# Exploring an antibody interface with a META domain-containing protein

Target, a META domain-containing protein from a Bacteroidota bacterium: MKKYLTIIISAFILSSNAQPVLKDVTWVLLKIEDKAAKTCLTISHDHSVLLFEDSTYAGYGCDAFSGRYKINGNKINFIGGMSITNAGCSNPEDYTAEDYIMKNFIQLEYKIVDDNLILNKDDNVIFTFVKRAKKKKGNKHNKHNK

Starting antibody Fv: VH: QVQLVQSGAEVKKPGASVKVSCKASGYTFTSFYIHWVRQAPGQGLEYMGWIKAKDGDTNYAQKFQGRVTMTRDTSISTVYMEVRRLRSDDTAVYYCATRLSNYLVWGQGTLVTVSS VL: DIVMTQSPSSLSASVGDRVTITCRASQNIALALHWYQHEPGKAPKLLIYAADLLEGGVTSRFSGSGSGTDFTLTISTLQPEDFATYYCLQQWSDLFTFGGGTKVDIK

Computed backbone of the complex, before any changes:
């Protein structure tokens, strides 16, 4: 019996305060791993972003894209097809990242660990996003100044 | 580093055409999507449309449909933007730009003056 | 056609003032909103991308906020070098759109 009493006490505290939050967080794409291809595309900038609202997602990097999603347990389903622009971008890194998104945003396992969003396609294609860093305010509190 | 280098200033009469070039470097040319933006004196920035270097596909803003043609020459890594039936209100600085993720890298601009 | 309504069209402010500029999109554009500074005779300079991310090398006096349809650029402590015209740009659609611009005059 491995420390169940301690875990139970901690679980009660954590379960009331430590729920992962997917929605209303700007996720910045950090990397894409492809086990079959034995590649890891690390994004060299913080411009590729993904946002989840109540039932819709939106993102952009190369193109803007959006659609609907549904959560079932540890799975996220990207449903009803993806709307995507065709303006494109000239950065091969971002074009490659977009291609992975277009091909793999169907049904993914997701988890949130230490402000990282991990989207996993069949233990083969793995997307890692990080919560967008809060911007530093230039002065006190903009909310007080109307 | 991505660079966009444009052709020099031009002076045209009303009714003529102008063709501005934009040479792209820093990536393989076929990866480029080139956007065009203009600014008339004392006016705001105005988006014109884009061309895809790979296949020459284009999309033009509604205001410029029928008067603007964008083309490319892959052998010299260059795109062109042509405005036909010039009017005096087409006097502007014309910029090419390319999208890197969520932002644009700009050419130096080309002044086109349309005067009688 | 996504219309970007930018206001004010011009303003005058003193060095040290806080300046606020707004853009409203005619439809939801999520975070696909960027802020540019433009001085005559130069190419536009990116300040803020993806609504609120500061471009590298840009002073932290500039900040952005908003998502969806309503967006704000703030200059916290106006400096003499901030005299310029500011534009929002949407990159949600294939055909980008600029706001009408805001000319900032420094007294």
């Amino acid at each position: 019996m491995k420390k169940y009493l301690t875990i139970i006490i901690s679980a009660f505290i954590l379960s009331s305060n430590a729920q992962p939050v997917l929605k209303d967080v700007t996720w910045v794409l950090l990397k894409i791993e492809d086990k079959a291809a034995k590649t890891c595309l690390t994004i060299s900038h913080d411009h590729s972003v993904l946002l989840f609202e109540d039932s819709t997602y939106a993102g952009y990097g190369c193109d803007a894209f959006s659609g609907r999603y549904k959560i079932n347990g540890n799975k996220i389903n990207f449903i009803g097809g993806m709307s995507i622009t065709n303006a494109g971008c000239s950065n091969p890194e971002d074009y490659t990242a977009e291609d992975y998104i277009m091909k793999n945003f169907i049904q993914l396992e997701y988890k949130i660990v230490d402000d990282n969003l991990i989207l996993n396609k069949d233990d083969n294609v793995i997307f890692t996003f990080v919560k967008r860093a809060k911007k530093k305010k230039g002065n006190k509190h903009n909310k007080h100044n109307k | 580093q991505v660079q966009l280098v444009q052709s020099g200033a031009e002076v045209k009469k009303p009714g003529a055409s102008v063709k501005v070039s934009c040479k792209a470097s820093g990536y393989t040319f076929t990866s480029f999507y080139i956007h065009w933006v203009r600014q008339a004196p004392g006016q705001g920035l105005e988006y014109m449309g884009w061309i895809k270097a790979k296949d020459g596909d284009t999309n033009y803003a509604q205001k410029f449909q029928g008067r603007v043609t964008m083309t490319r020459d892959t052998s010299i890594s260059t795109v062109y933007m042509e405005v036909r039936r010039l009017r005096s209100d087409d006097t502007a600085v014309y910029y090419c730009a390319t999208r890197l993720s969520n932002y644009l890298v700009w050419g130096q601009g080309t002044l086109v003056t349309v005067s009688s | 056609d996504i219309v970007m309504t930018q206001s004010p069209s011009s303003l005058s402010a003193s060095v040290g003032d806080r300046v606020t500029i707004t853009c409203r999109a005619s439809q939801n554009i999520a975070l696909a909103l960027h802020w540019y500074q433009h001085e005559p005779g130069k190419a536009p300079k990116l300040l803020i991308y993806a609504a609120d991310l500061l471009e590298g090398g840009v002073t932290s006096r500039f900040s952005g906020s908003g998502s969806g349809t309503d967006f704000t650029l703030t200059i916290s402590t106006l400096q003499p070098e901030d005299f310029a015209t500011y534009y929002c740009l949407q990159q949600w659609s294939d055909l980008f759109t600029f706001g009408g611009g805001t000319k900032v005059d420094i007294k």

In the starting complex, VH mainly meets the target loop from Thr85 to Asn91. VL touches the beginning of that loop, a strand surface around Tyr60, the Asp46–His47 pair and a basic stretch near Arg132.

Antibody residues are marked VH or VL and numbered sequentially along each chain; unmarked residues belong to the target. All structures and binding effects here are computed predictions, not experimental findings.

## Candidate 1

Is VL Tyr49Asn with VL Ser93Trp expected to keep, gain or lose binding?

Prediction: It likely loses much of its binding, so the starting design stays.

VL Tyr49, a framework residue, lies against Asp46 and His47 and hydrogen-bonds to both, while VL Ser93 only grazes Thr85. The candidate cannot be placed reliably on the target. Removing the ring or introducing a bulky tryptophan could be responsible.

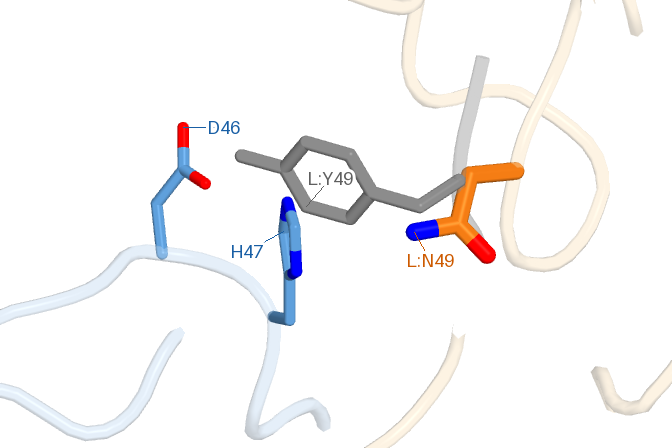
VL Tyr49Asn beside Asp46 and His47, with the old side chain gray, the new one orange and target residues blue. In every panel, a dashed line is a polar contact in that particular model; the text goes by what most predictions agree on, which may be fewer bonds.

## Candidate 2

In which direction do VH Thr98Val and VL Asp94Glu shift affinity?

Prediction: Downward; affinity likely drops sharply, and neither is kept.

VH Thr98 hydrogen-bonds to Ser90, which a valine side chain cannot do. VL Asp94 touches Thr85 and bonds to the Asn86 backbone, where the longer glutamate might overshoot. No dependable binding geometry emerges to check either idea.

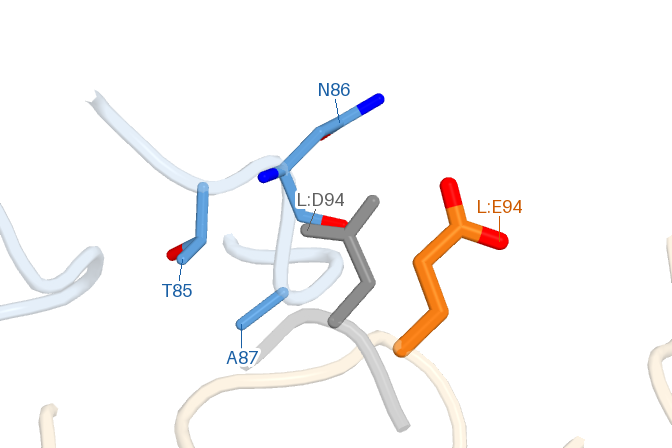
VL Asp94Glu near Thr85, Asn86 and Ala87.

## Candidate 3

Should VL Asn28Arg with VL Tyr49His be considered a gain-of-binding variant?

Prediction: Yes, it is expected to gain binding and becomes the best design so far.

VL Asn28, in CDR-L1, has no lasting contact, whereas the long, positive arginine forms a salt bridge with Glu53. VL His49 keeps a ring against Asp46 and His47 and retains the bond to Asp46, though not to His47. Elsewhere, VH His35 gains contact with Gly88. The salt bridge plausibly helps, but neither mutation is tested alone.

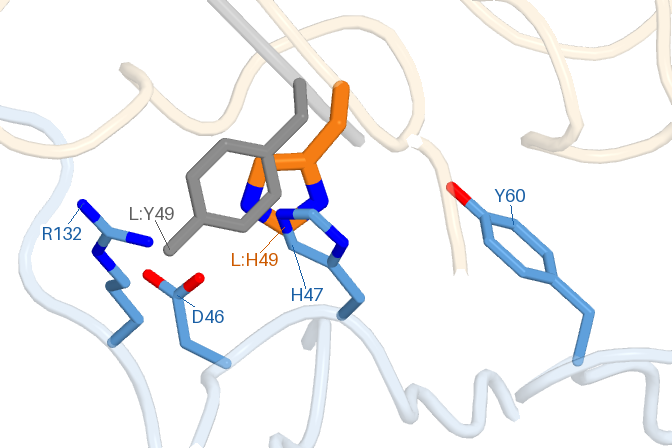
VL Tyr49His with Asp46, His47, Tyr60 and Arg132.

## Candidate 4

Would VL His49Arg with VL Ala50Met keep, gain or lose binding?

Prediction: A large loss is likely, and candidate 3 remains the best design so far.

VL Arg49 forms a salt bridge with Asp46 but gives up the ring's packing. In CDR-L2, VL Met50 extends alanine's Val49 contact to His47 and Tyr60, and its backbone bond moves from Tyr60 to Arg132. VL Leu31 loses Leu51. Shape may matter more here than complementary charge.

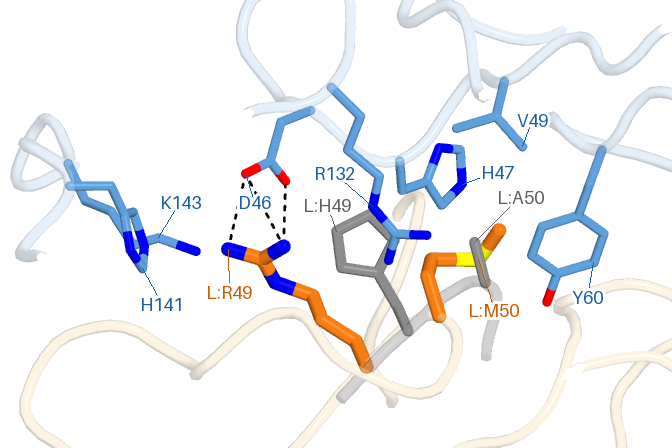
VL His49Arg and VL Ala50Met around Asp46, His47, Val49, Tyr60 and Arg132.

## Candidate 5

Which way does affinity move with VL Leu53Ile and VL Ser93Ala?

Prediction: Downward; affinity likely drops, so both are discarded.

VL Ile53 rests against Arg132 as leucine does, and VL Ala93, like serine, only brushes Thr85 and Ala87. These local contacts do not explain the decline, although farther away VH Tyr33 loses Cys89 and VH His35 loses Gly88.

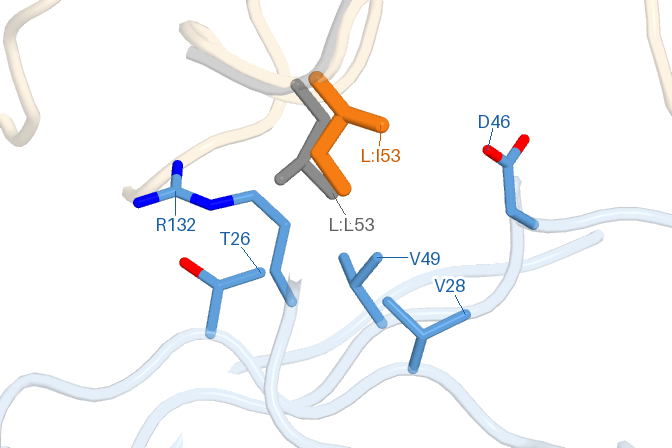
VL Leu53Ile among Thr26, Val28, Asp46, Val49 and Arg132.

## Candidate 6

Does VH Asn102Asp with VL Glu55Asn count as a gain-of-binding variant?

Prediction: No, it is modelled to lose binding, and candidate 3 stands.

VH Asp102 still touches His47 and Tyr60, but bonds to His47 through its side chain instead of its backbone. VL Asn55 removes a negative charge near Asp46 yet forfeits glutamate's hydrogen bond to His47, and the antibody shifts position. That bond may be worth more than the relief from repulsion.

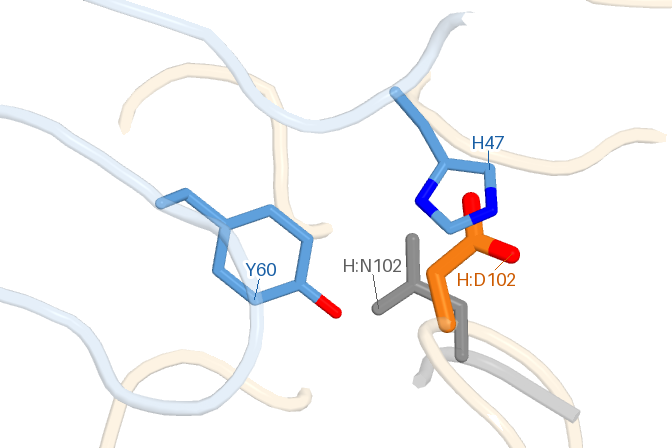
VH Asn102Asp beside His47 and Tyr60.

## Candidate 7

Is binding kept, gained or lost with VH Tyr27Val and VH Leu100Met?

Prediction: It is likely kept at about the same level; candidate 3 is retained.

VH Met100 lies against Ser90 and Asn91 just as leucine does. VH Val27 gives up tyrosine's contact with Pro92 and only skims Ser90. Both positions seem tolerant, unless opposing effects cancel.

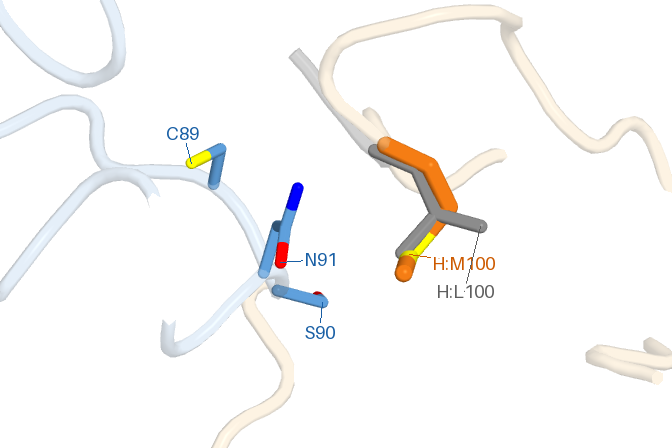
VH Leu100Met alongside Cys89, Ser90 and Asn91.

## Candidate 8

In which direction do VH Ser101Met and VL His49Ser move affinity?

Prediction: Downward; a steep fall is expected, and neither is carried forward.

VH Ser101 hydrogen-bonds to His45 and the target's Asp94; methionine, lacking a hydroxyl, merely leans on His45. The small VL Ser49 loses the Asp46 bond and scarcely reaches His47. Both mutations thin the contacts with this polar patch, so either could contribute.

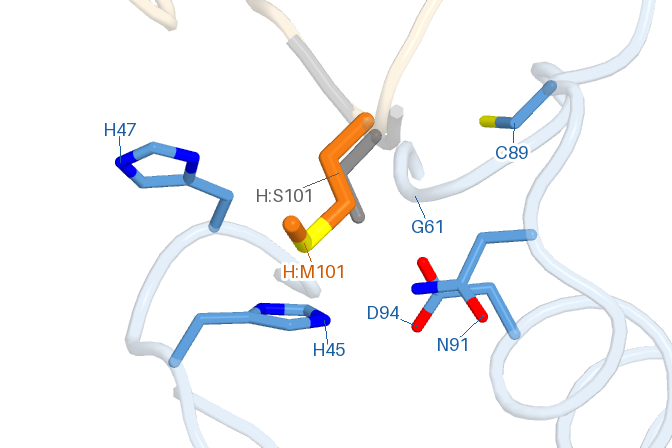
VH Ser101Met with the target's His45, His47, Asn91 and Asp94.

## Candidate 9

Should VL Leu31Ser with VL Glu55Asp be classed as gaining binding?

Prediction: No, a large loss is predicted, leaving candidate 3 in place.

VL Leu31 covers hydrophobic Leu51 and Tyr60, a surface that small, polar serine probably suits poorly. Shortening VL Glu55 could also put His47 out of reach. The modelled complex is too uncertain to confirm either effect.

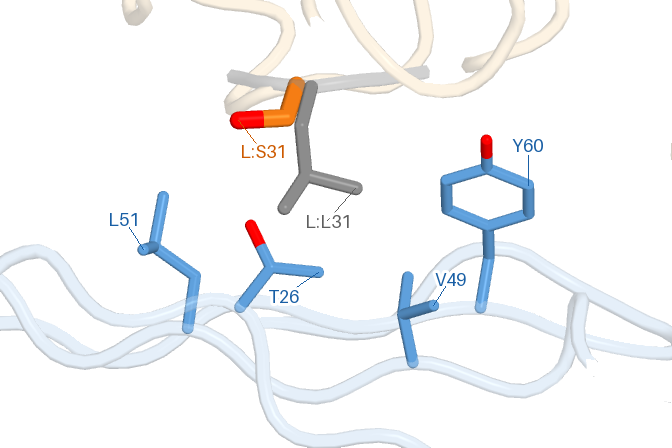
VL Leu31Ser near Thr26, Val49, Leu51 and Tyr60.

## Candidate 10

Is VH Tyr33Met with VH Arg99Tyr expected to keep, gain or lose binding?

Prediction: It likely loses binding heavily and is set aside.

VH Tyr33 hydrogen-bonds to Asn86 and lies over Gly88 and Cys89. VH Arg99, in CDR-H3, bonds to the Cys62 backbone and rests along Cys62 and Cys89. The candidate has no trustworthy placement, perhaps because neither replacement reproduces that mix of shape and hydrogen bonding.

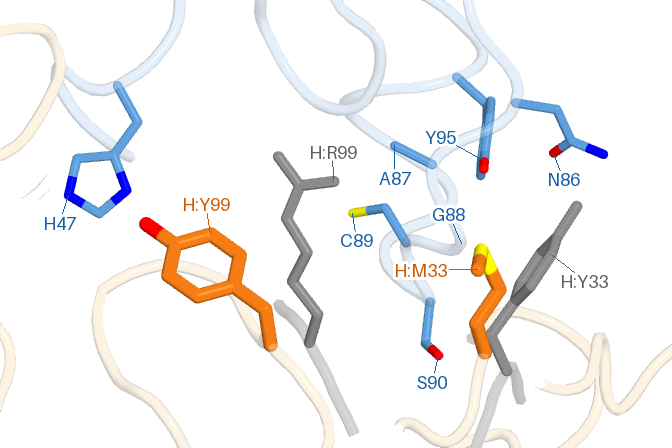
VH Tyr33Met and VH Arg99Tyr, overlaid on the earlier design's pose, with His47, Asn86 through Ser90, and Tyr95.

## Candidate 11

Which way do VH Arg99Ser and VL Leu53Pro shift affinity?

Prediction: Downward; affinity likely falls a long way, and candidate 3 stays.

Serine is probably too short to replace VH Arg99 against Cys62 and Cys89. Proline could distort CDR-L2, where VL Leu53 meets Arg132. The binding arrangement is unresolved, and the two effects cannot be separated.

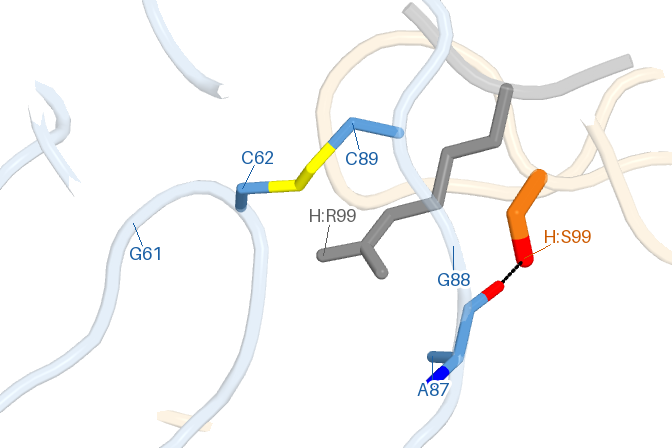
VH Arg99Ser near Gly61, Cys62, Ala87, Gly88 and Cys89.

## Candidate 12

Is VL Asp94Glu with VL Phe96Glu a gain-of-binding variant?

Prediction: No, it is expected to bind far more weakly and is dropped.

In CDR-L3, VL Asp94 bonds to the Asn86 backbone and VL Phe96 sits against Ala87. Putting a charge beside that nonpolar methyl group may be costly, as may lengthening VL Asp94, a mutation shared with candidate 2. No reliable complex shows the new contacts.

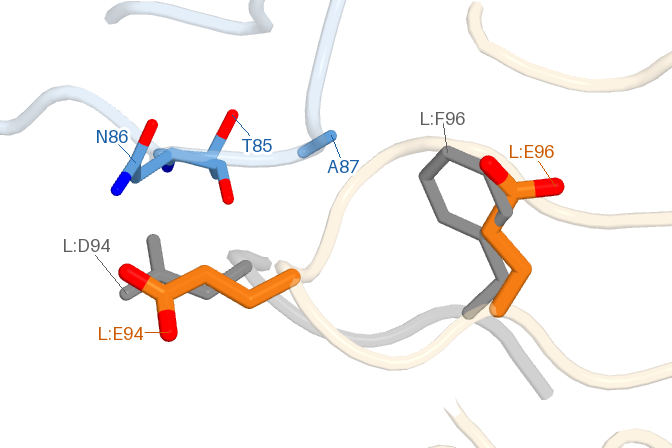
VL Asp94Glu and VL Phe96Glu beside Thr85, Asn86 and Ala87.

## Candidate 13

Would VH Arg99Ser with VL Leu53Met keep, gain or lose binding?

Prediction: A severe loss is likely; candidate 3 is still the best design so far.

Methionine is a milder replacement than proline beside Arg132, yet the antibody again finds no convincing position. Together with candidates 10 and 11, this points to the loss of VH Arg99 and its Cys62 and Cys89 contacts, though it is never mutated alone.

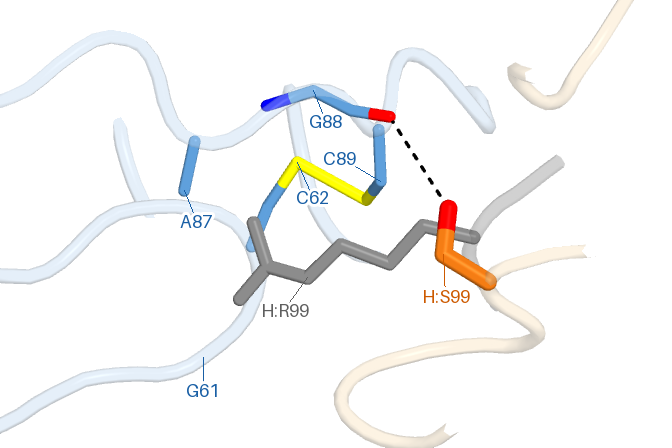
VH Arg99Ser with Gly61, Cys62 and Ala87 through Cys89.

## Candidate 14

In which direction do VH Asp57Glu and VL Asp52Glu shift affinity?

Prediction: Upward; affinity likely rises, making this the best design so far.

Both mutations keep the charge and add a methylene group. In CDR-H2, VH Asp57 hardly reaches Asn86, whereas glutamate hydrogen-bonds to it. VL Glu52 trades aspartate's salt bridge with Lys134 for a hydrogen bond to Thr26. Extra reach appears useful at one or both positions.

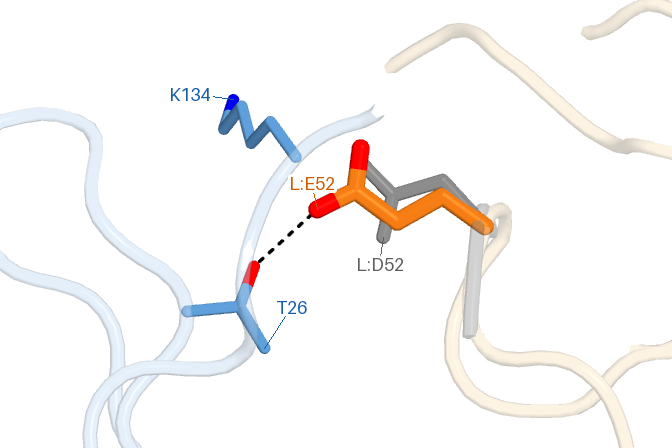
VL Asp52Glu with Thr26 and Lys134.

## Candidate 15

Should VH Phe32Leu with VL Asp94Tyr be considered a gain-of-binding variant?

Prediction: No, computed binding is much weaker, so candidate 14 stays.

VH Leu32, like phenylalanine, only grazes Ser90. VL Tyr94 loses aspartate's bond to the Asn86 backbone and makes only glancing contact, while VH Trp50 also loses Asn86. The VL mutation seems the likelier cause.

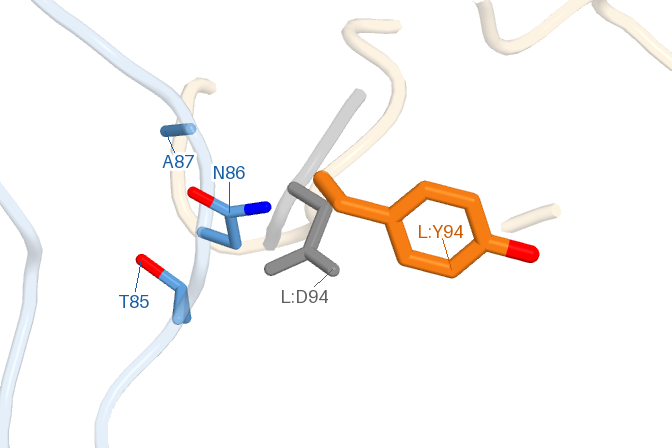
VL Asp94Tyr near Thr85, Asn86 and Ala87.

## Candidate 16

Is binding kept, gained or lost with VL Ser93Asp and VL Phe96Lys?

Prediction: Much of it is likely lost, and neither mutation is kept.

In candidate 14, VL Ser93 and VL Phe96 touch the target only lightly around Ala87, so direct contacts explain little, and the new complex is uncertain. The added charges may be poorly solvated, or losing phenylalanine may unsettle CDR-L3.

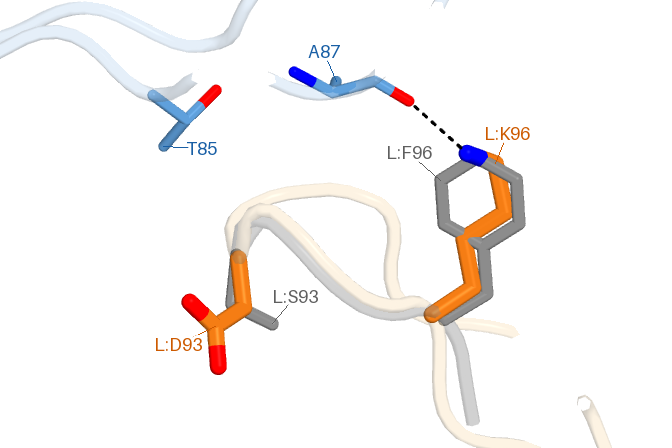
VL Ser93Asp and VL Phe96Lys beside Thr85 and Ala87.

## What this target wants from a binder

The best design overall is candidate 14: VH: QVQLVQSGAEVKKPGASVKVSCKASGYTFTSFYIHWVRQAPGQGLEYMGWIKAKDGETNYAQKFQGRVTMTRDTSISTVYMEVRRLRSDDTAVYYCATRLSNYLVWGQGTLVTVSS VL: DIVMTQSPSSLSASVGDRVTITCRASQRIALALHWYQHEPGKAPKLLIHAAELLEGGVTSRFSGSGSGTDFTLTISTLQPEDFATYYCLQQWSDLFTFGGGTKVDIK

It carries VH Asp57Glu, VL Asn28Arg, VL Tyr49His and VL Asp52Glu. Its predicted binding is far better than the starting design's, with moderate confidence in the modelled interface.

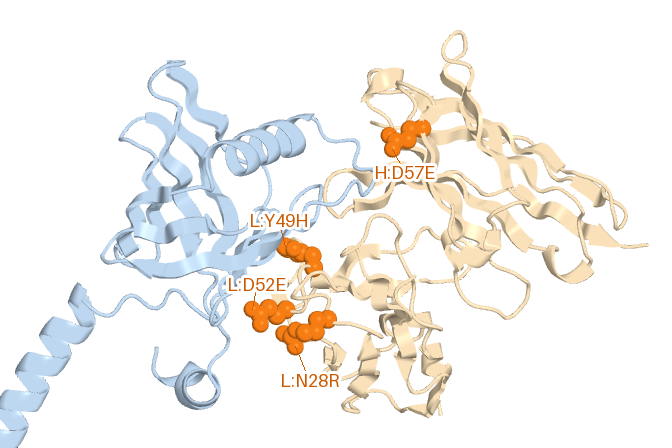
The final complex, with the target pale blue, the antibody pale orange and side chains that differ from the start as orange spheres.

The predictions favor hydrogen bonding along the Thr85–Asn91 loop: an aromatic hydroxyl at VH Tyr33, a small hydroxyl at VH Thr98, a long donor at VH Arg99 and a short acid at VL Asp94. Around His45–His47, they favor a polar ring at VL position 49, supported by VH Ser101 and VL Glu55. Hydrophobic VL Leu31 suits the surface near Leu51, while the long, charged VL Arg28, VL Glu52 and VH Glu57 reach Glu53, Thr26 and Asn86, respectively.

Because the mutations come in pairs, each preference is an inference. Taken together, the predictions argue against replacing VH Arg99, removing the ring at VL position 49, enlarging VL Asp94 or exchanging VL Phe96 for a charged residue.